# Changes to a nanobody against a Nif11 domain-containing protein

The target is a Nif11 domain-containing protein from Katanobacteria.

Target sequence: MSDQNVQKLVTYITENSQYSLNQLESASLKAGYTAEEFNVAIEKIDKPSTESSALQNSDHETDTGLSKE

Starting nanobody, numbered sequentially rather than by an antibody scheme: QVQLQESGGGLVQAGGSLRLSCAASGSTDRIIRMGWYRQAPGKQRELVAVIGYASTEYADSVKGRFTISRDNAKNTVYLQMDSLRPEDTAVYYCNARALYGTVLDYWGQGTQVTVSS

In silico complex, binder last:
């Protein structure tokens, strides 16, 4: 599994949201990417934007601006 | 649009087990991840377990006790909760993350889990 291929797929999937994921996967396989590369690309789209498993995202969005606790 | 229906919550003694279910309906071909979060009174909603395209993740507090799984044919995820503790008491919410030009989160109504000592 190639990291460069995964990054190309991340860009492709992100820029082509008008298509179903099945359509994008099918097109990527025809272009010579593997199903595993497609799966990892989806995971990268999801993972970097996850607030992590951290208990609380203190900088997530706080209306008070200042927290004592 | 994605709609989520939770089931399986209830009252159970410490050390017991429960199995939660969450069925997704609607435009499910854009879902990239499903999972479970929980919220106890006076606390922030916290991740419990997620099952993505290629991997699973668990909160440290539930590793070894909870197992997330998915029925691909029904767009349904399950949370098997074993060795339950009073501190697992919370409302458990199903979450689905979908890609519609941007990443969007959908939430179920929640199901109460109460673990008595």
């Amino acid at each position: 599994m190639s990291d460069q291929n995964v990054q190309k797929l991340v860009t492709y999937i992100t820029e082509n949201s008008q298509y179903s994921l099945n359509q994008l996967e099918s097109a990527s396989l025809k272009a010579g990417y593997t199903a595993e590369e497609f799966n990892v690309a989806i995971e990268k789209i999801d993972k970097p934007s996850t607030e992590s498993s951290a208990l609380q995202n203190s900088d997530h969005e706080t209306d008070t601006g200042l927290s004592k606790e | 649009q994605v709609q989520l229906q939770e089931s399986g919550g209830g009252l159970v003694q410490a050390g017991g087990s429960l199995r939660l279910s969450c069925a997704a309906s609607g435009s499910t071909d854009r879902i990239i991840r499903m999972g479970w979060y929980r919220q106890a009174p006076g606390k922030q909603r916290e991740l419990v377990a997620v099952i993505g395209y290629a991997s699973t993740e668990y909160a440290d507090s539930v590793k070894g006790r909870f197992t997330i799984s998915r029925d691909n044919a029904k767009n349904t995820v399950y949370l098997q909760m074993d060795s339950l503790r009073p501190e697992d008491t919370a409302v458990y919410y199903c979450n689905a993350r979908a890609l519609y030009g941007t990443v969007l989160d959908y939430w179920g109504q929640g199901t109460q889990v109460t673990v008595s000592s």

All structures here are computer models, and every effect on binding is predicted from them rather than measured.

## R33L and E57Q

Problem: What happens when the binder gives up charges in CDR1 and CDR2 through R33L and E57Q?

Solution: Predicted binding is reduced. In the starting design, binder Arg33 forms a salt bridge with target Asp46, and binder Glu57 with target Lys47. Neutral side chains cannot keep these pairings, which may be why the mutant has no reliable placement. Either change could be responsible. The starting design remains the incumbent, the best so far and the basis for the next mutant.

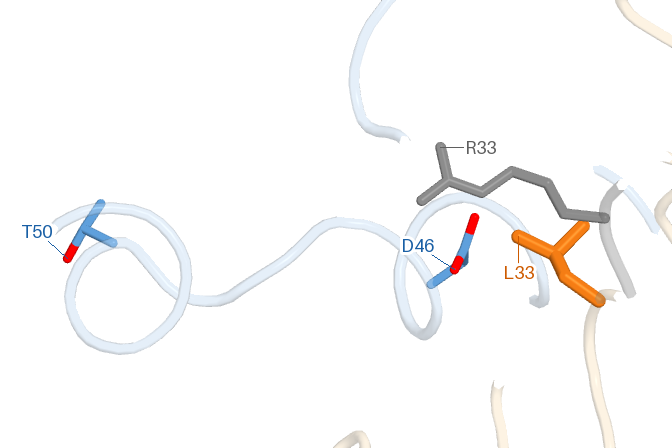
R33L near target Asp46 and Thr50, with the old side chain gray, the new one orange and target residues blue. Here and below, any dashes link polar atoms that lie close in one sampled model; a bond that most other predictions lack is treated as absent in the text.

## G52R and Y53W

Problem: How does the binder fare with larger CDR2 side chains, G52R and Y53W?

Solution: It ranks better. Binder Gly52 has no steady contact, whereas arginine lies against target Glu43, Asp46 and Lys47, bridging to Asp46 despite the like charge of Lys47. Tryptophan at 53 keeps tyrosine's contacts with target Phe38 and Ile42, reaches Leu21 and hydrogen-bonds to Glu25. Broader coverage probably helps, though the credit cannot be divided. Both changes are carried forward.

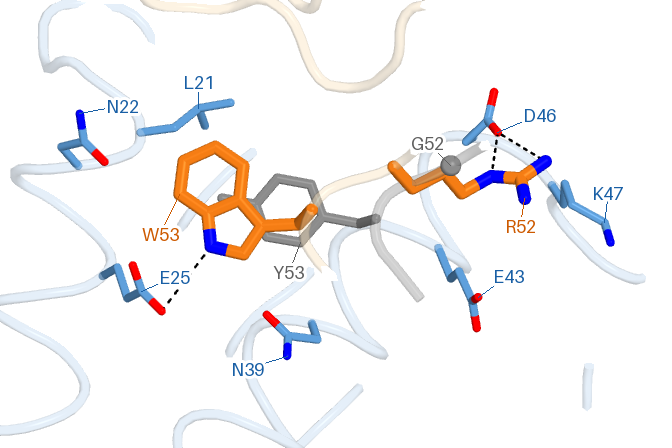
G52R and Y53W among target Leu21, Glu25, Glu43, Asp46 and Lys47.

## R30L and L99F

Problem: What follows from placing hydrophobic residues in CDR1 and CDR3 with R30L and L99F?

Solution: Predicted affinity falls sharply, and the incumbent stays. Binder Arg30 hydrogen-bonds to the target backbone at Ile13, Asn16 and Tyr19, while binder Leu99 rests on target Ile13 and Ile45. The mutant cannot be positioned with confidence. A leucine side chain offers no hydrogen bonds, and phenylalanine may fit the isoleucines poorly, but neither explanation is tested separately.

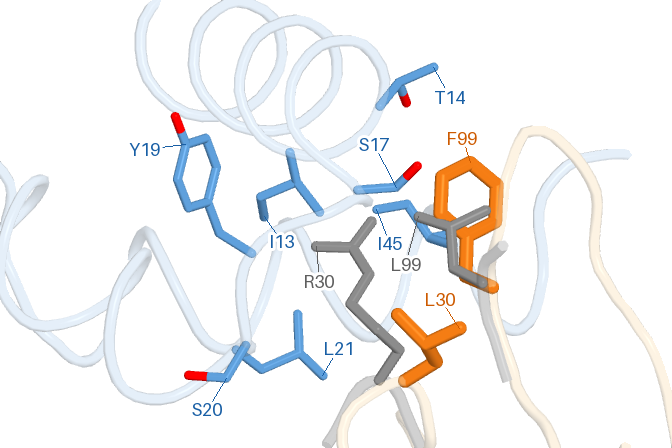
R30L and L99F with target Ile13, Ser17, Tyr19, Leu21 and Ile45.

## R52E

Problem: What does reversing a CDR2 charge with R52E do?

Solution: The mutant is much less likely to bind, by the model, and is set aside. Binder Arg52 pairs with target Asp46; with glutamate, no convincing complex emerges. Although target Lys47 might welcome an acid, its neighbors Glu43 and Asp46 are acids themselves, and their repulsion probably dominates.

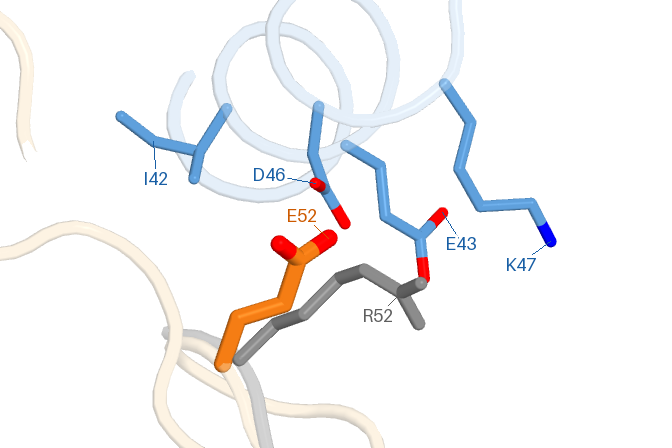
R52E laid onto the earlier design's pose, beside target Ile42, Glu43, Asp46 and Lys47.

## W53R

Problem: Suppose W53R trades an aromatic ring in CDR2 for a positive charge. How does the mutant compare?

Solution: Predicted binding is about unchanged. Binder Trp53 covers target Leu21, Phe38 and Ile42 and hydrogen-bonds to Glu25. Arginine keeps the Ile42 contact, makes a salt bridge to Glu25 and hydrogen-bonds to target Asn39. The polar gains seem to offset the lost packing. The incumbent keeps Trp53.

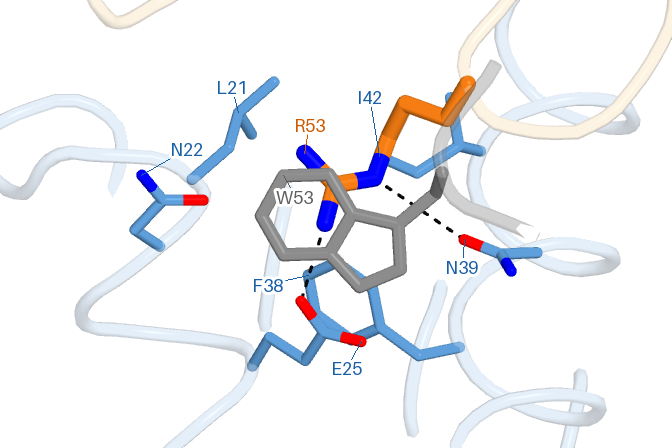
W53R facing target Leu21, Glu25, Phe38, Asn39 and Ile42.

## R97N and G101T

Problem: How do the neutral, polar changes R97N and G101T play out in CDR3?

Solution: The modelled interaction gets much weaker, and neither is kept. Binder Arg97 holds target Asp46 by both side chain and backbone, while binder Gly101 only grazes target Ser17. The mutant's placement is uncertain. Asparagine lacks arginine's charge and reach, and threonine may restrict a loop shape that glycine allows; either could account for the loss.

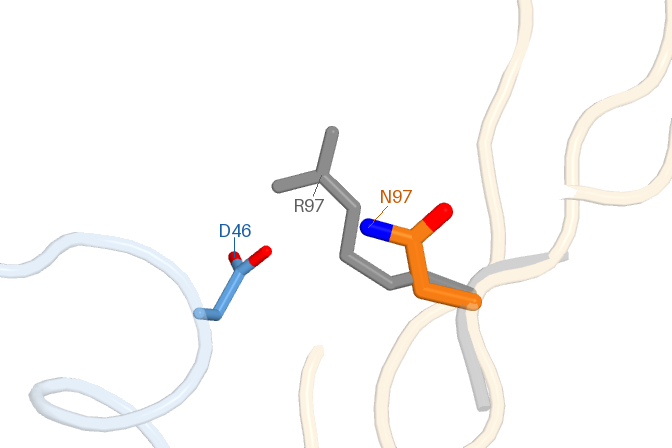
R97N laid onto the earlier design's pose, next to target Asp46.

## R30H

Problem: What is the effect of a shorter polar side chain in CDR1, R30H?

Solution: The mutant ranks about the same. In place of arginine's bonds to the target backbone at Ile13, Asn16 and Tyr19, histidine bonds to the backbone of Ser17 and leans on Gln18 and Tyr19. Elsewhere, binder Ile32 reaches target Leu21, and binder Leu99 and Gly101 engage target Ser17. This rearrangement apparently compensates, but without a gain Arg30 stays.

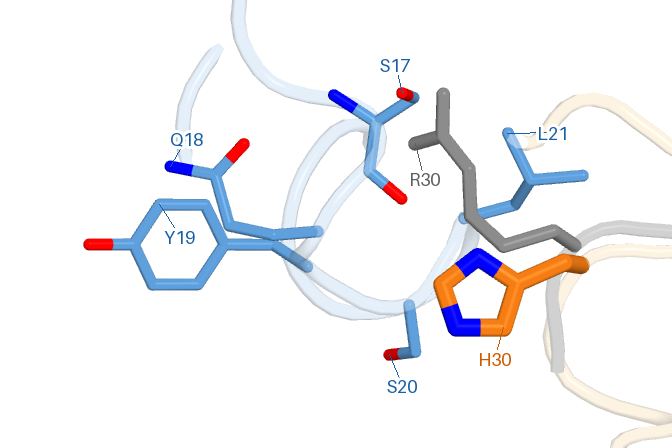
R30H by target Ser17, Gln18 and Tyr19, with the old binder laid onto the new pose.

## D29Y and L99D

Problem: What if D29Y takes an acid out of CDR1 while L99D puts one into CDR3?

Solution: Predicted binding is greatly reduced, so the incumbent stands. Binder Asp29 touches target Ser20 and shares a backbone hydrogen bond with target Leu21, and binder Leu99 meets target Ile13 and Ile45. No dependable arrangement is found for the mutant. Burying a charge against isoleucines is a plausible cost, although the bulky tyrosine may contribute.

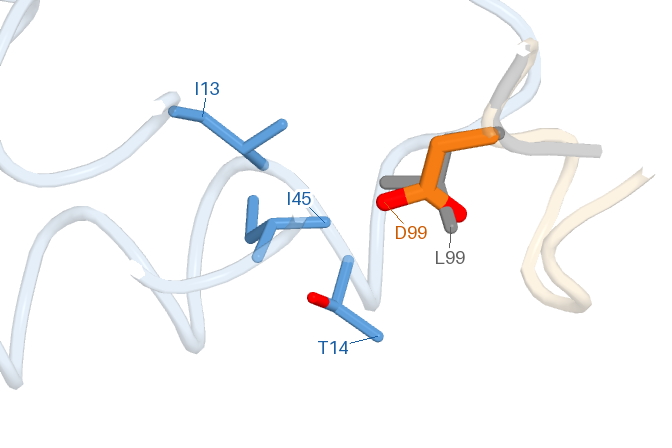
L99D laid onto the earlier design's pose, near target Ile13, Thr14 and Ile45.

## R52Y

Problem: How does a neutral aromatic residue in CDR2, R52Y, compare with arginine?

Solution: Predicted affinity rises. Tyrosine still lies along target Glu43, Asp46 and Lys47, but replaces the salt bridge to Asp46 with a hydrogen bond and puts no positive charge near Lys47. Binder Trp53, Ala54 and Ser55 also gain hydrogen bonds to target Asn39. These benefits appear to outweigh binder Trp53 leaving target Ile42 and binder Arg97 releasing the Asp46 backbone. Tyr52 joins the incumbent.

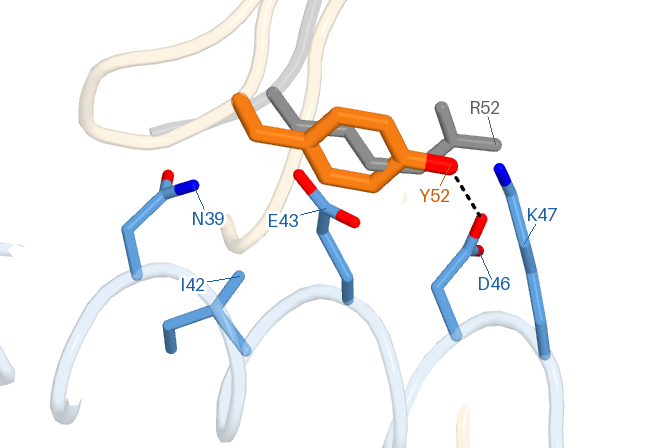
R52Y with target Asn39, Glu43, Asp46 and Lys47.

## Y52R and R97T

Problem: What comes of adding an arginine to CDR2 and removing one from CDR3, through Y52R and R97T?

Solution: This mutant ranks far worse and is dropped. Binder Arg52 regains its salt bridge to target Asp46, along with its proximity to Lys47. Threonine at 97 loses that position's bridge to Asp46 and finds no lasting contact. Binder Trp53 shifts from target Asn22 and Glu25 toward Ile42. Since Y52R undoes a favorable change, the loss cannot be assigned to R97T alone.

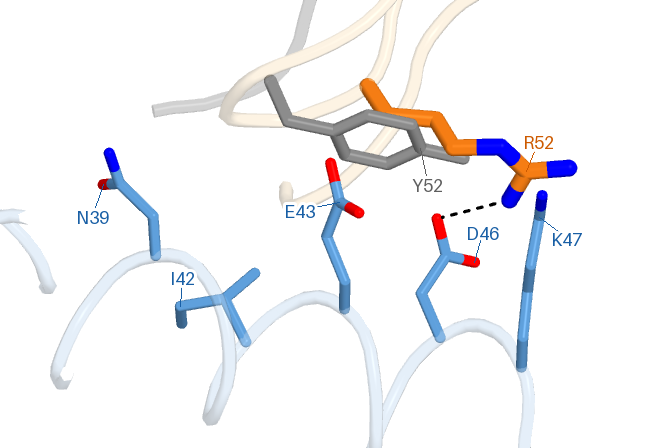
Y52R beside target Asn39, Ile42, Asp46 and Lys47.

## I32Y

Problem: What does I32Y do by swapping a branched CDR1 side chain for a phenol ring?

Solution: Predicted affinity falls steeply. Like isoleucine, tyrosine contacts target Ile42 and Asp46, and it even adds a hydrogen bond to Asp46. Only the packing of binder Arg33 against Asp46 is lost. The contacts do not explain so large a drop, though crowding is possible. Ile32 is retained.

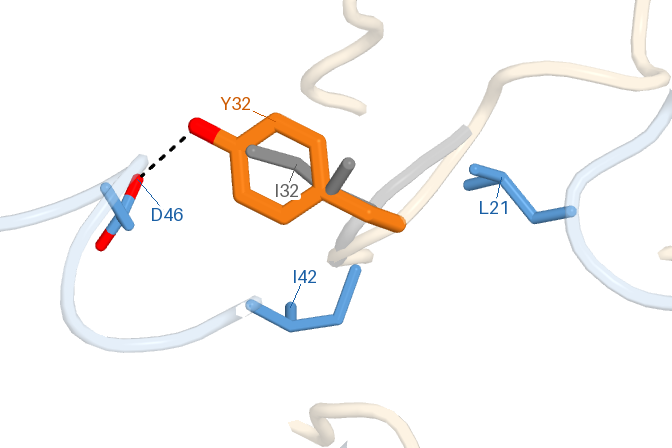
I32Y near target Leu21, Ile42 and Asp46, with the old binder laid onto the new pose.

## W53P

Problem: How does the binder respond to a proline in CDR2, W53P?

Solution: The modelled interaction gets weaker. Binder Trp53 spans target Leu21, Asn22, Glu25, Phe38 and Asn39, whereas proline touches only Ile42. The hydrogen bonds from binder positions 53, 54 and 55 to Asn39 also disappear. Proline is small, rigid and has no backbone NH, so it probably disturbs the loop as well as covering less surface. Trp53 remains.

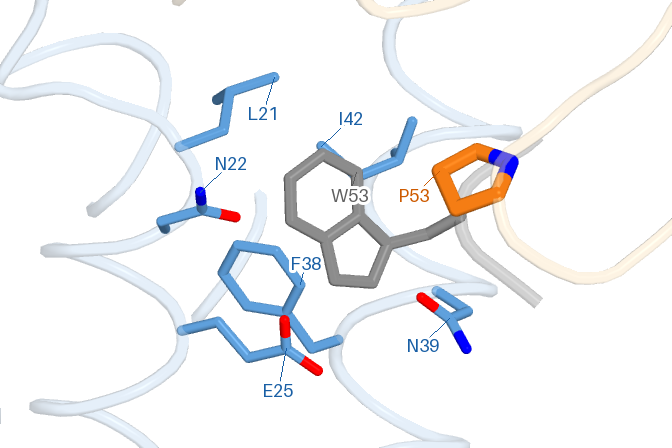
W53P opposite target Leu21, Glu25, Phe38, Asn39 and Ile42.

## Y52G

Problem: What happens when Y52G restores the original glycine in CDR2?

Solution: By the model, the mutant is less likely to bind. Glycine replaces none of tyrosine's contacts with target Glu43, Asp46 and Lys47, and binder Trp53 slips off target Asn22 and Glu25. Trp53 recovers target Ile42, and binder Arg97 the Asp46 backbone, but this seems too little. Tyr52 stays, and may help to position its neighbor as well as making contacts of its own.

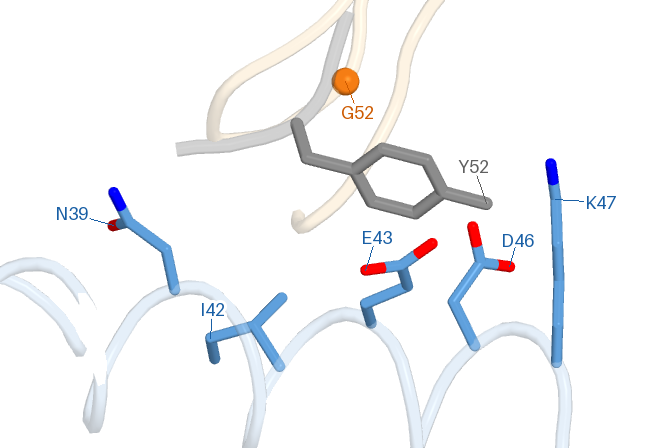
Y52G alongside target Glu43, Asp46 and Lys47.

## R30V and W53Y

Problem: Where does the binder stand with R30V in CDR1 and W53Y in CDR2?

Solution: It ranks far worse, with no trustworthy complex, and the incumbent holds. Valine cannot reproduce the bonds from binder Arg30 to the target backbone at Ile13, Asn16 and Tyr19. Tyrosine may also cover less than binder Trp53 does around target Leu21 and Glu25. Polarity at position 30 may matter, since histidine is tolerated, but the paired change leaves that unproven.

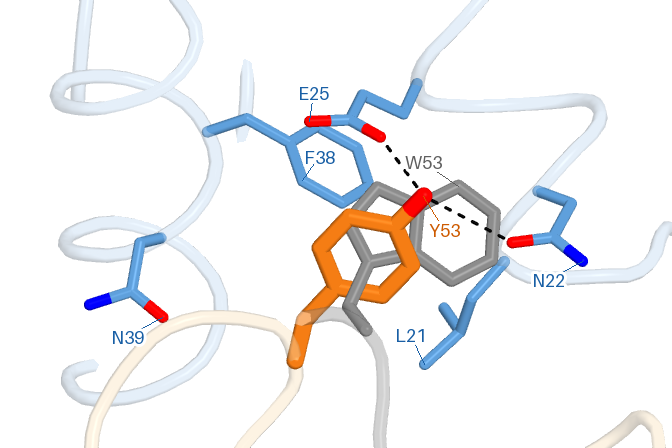
W53Y among target Leu21, Asn22, Glu25, Phe38 and Asn39.

## S55N and L99F

Problem: What results from enlarging side chains in CDR2 and CDR3 with S55N and L99F?

Solution: Predicted binding is reduced, and neither change is adopted. Binder Ser55 hydrogen-bonds to target Asn39 and Glu43; asparagine keeps only Glu43, and binder Ala54 no longer rests against Asn39. Phenylalanine at 99 retains target Ile13 and Ile45 and adds Thr14. The looser hold on Asn39 is a possible cause, but so is an awkward fit of the ring.

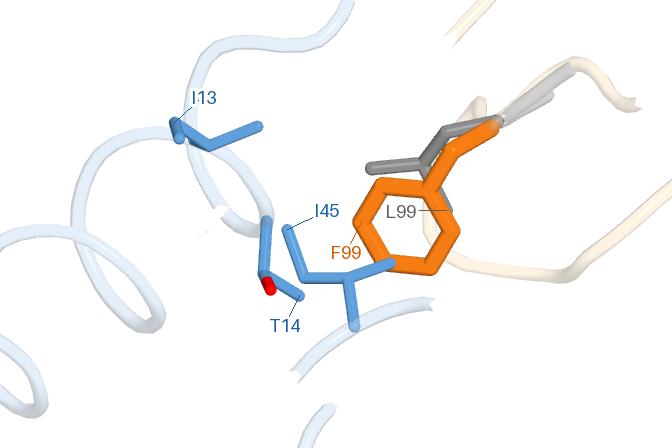
L99F against target Ile13, Thr14 and Ile45.

## A54Q

Problem: What difference does a longer, polar CDR2 side chain make, as in A54Q?

Solution: Predicted binding is improved. Glutamine preserves alanine's packing and backbone hydrogen bond with target Asn39, and extends to target Ala35, about a helical turn away. Binder Trp53 gains contact with target Ile42 while losing its hydrogen bond to Glu25. Covering more of the helix is a likely reason for the gain. Gln54 enters the incumbent.

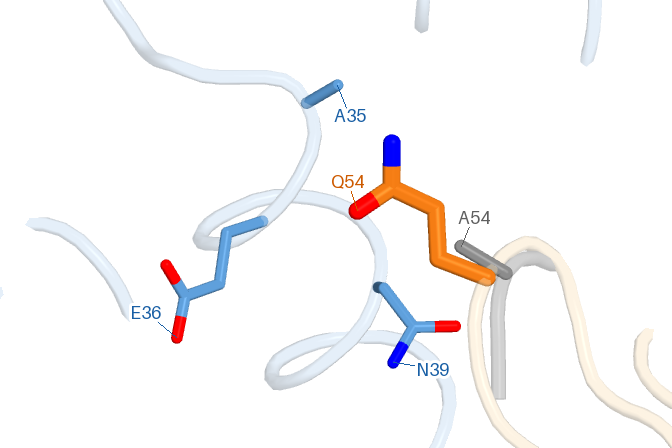
A54Q beside target Ala35, Glu36 and Asn39.

## Y52R

Problem: With binder Gln54 in place, how does the CDR2 change Y52R fare alone?

Solution: The modelled interaction becomes far weaker. Arginine turns tyrosine's hydrogen bond to target Asp46 into a salt bridge, but again sits near positive Lys47. Binder Trp53 and Ser55 lose their hydrogen bonds to target Asn39. Gains elsewhere, including a bond from Trp53 to target Glu25, apparently fail to compensate. Tyr52 is kept, and this patch of mixed charge seems to prefer it to either a base or an acid.

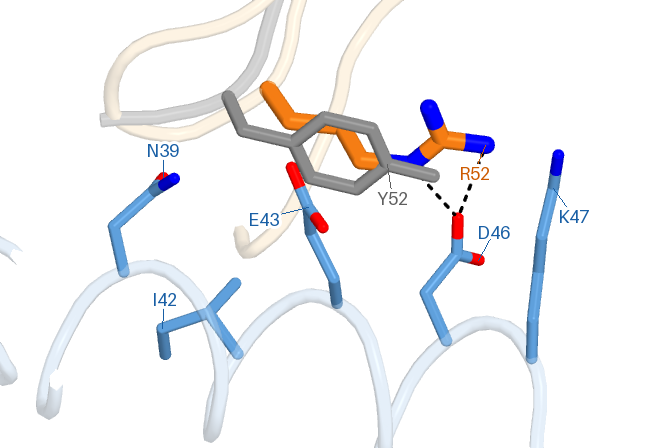
Y52R with target Asn39, Ile42, Glu43, Asp46 and Lys47.

## L99V

Problem: What does shortening a CDR3 side chain by one carbon, L99V, do?

Solution: Predicted affinity falls a long way, so Leu99 stays. Leucine touches both target Ile13 and Ile45, while valine reaches only Ile45. Binder Val103 also loses Ile45, and binder Trp53 loses target Ile42, although some contacts appear, such as binder Ile32 with Ile45. Leucine's length probably lets it span a hydrophobic patch that valine cannot.

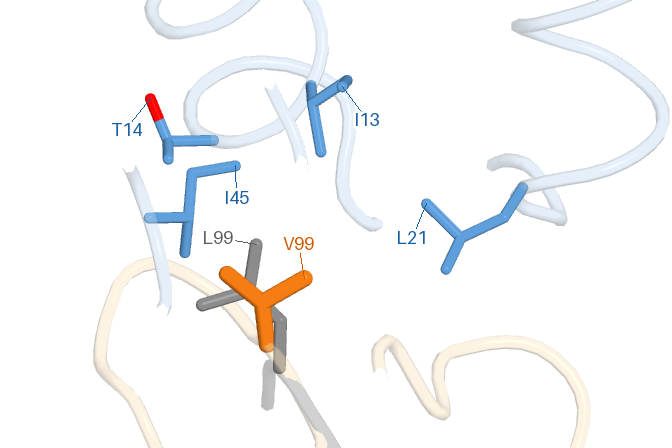
L99V near target Ile13, Thr14, Leu21 and Ile45.

## G52Y, Y53W and A54Q together

The best design carries G52Y, Y53W and A54Q, all in CDR2. It ranks far better than the start, and its interface is predicted with moderate confidence.

Final sequence: QVQLQESGGGLVQAGGSLRLSCAASGSTDRIIRMGWYRQAPGKQRELVAVIYWQSTEYADSVKGRFTISRDNAKNTVYLQMDSLRPEDTAVYYCNARALYGTVLDYWGQGTQVTVSS

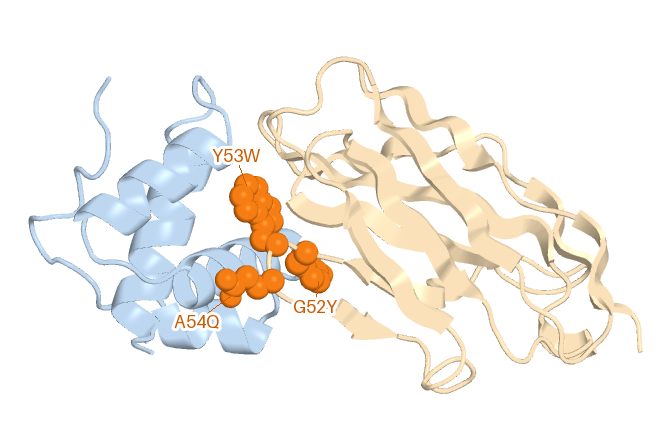
The whole final complex, with the target pale blue, the binder pale orange and the side chains that differ from the start as orange spheres.

## What this target wants from a binder

The predictions favor a CDR2 that follows the target helix from Ala35 to Asp46. Tyrosine is the best residue tried at binder position 52, offering packing and a hydrogen bond without a charge. Position 53 suits a large side chain, with tryptophan and arginine about equal when compared. Binder Gln54 extends the coverage, and hydrogen bonds from positions 53 to 55 to target Asn39 accompany the best-ranked designs.

Around this loop, the predictions favor keeping binder Leu99 across target Ile13 and Ile45, binder Ile32 against target Ile42, and arginine or histidine at binder position 30 to bond with the target backbone. Binder Arg33 and Arg97 pair with target Asp46, and binder Glu57 with target Lys47. These charges look worth preserving, though each is removed only alongside another change.

The models disfavor arginine, glutamate or glycine at binder position 52, proline at 53, tyrosine at 32 and valine at 99. They also caution against judging a change by a new salt bridge or hydrogen bond alone, since predicted binding can fall even as one appears.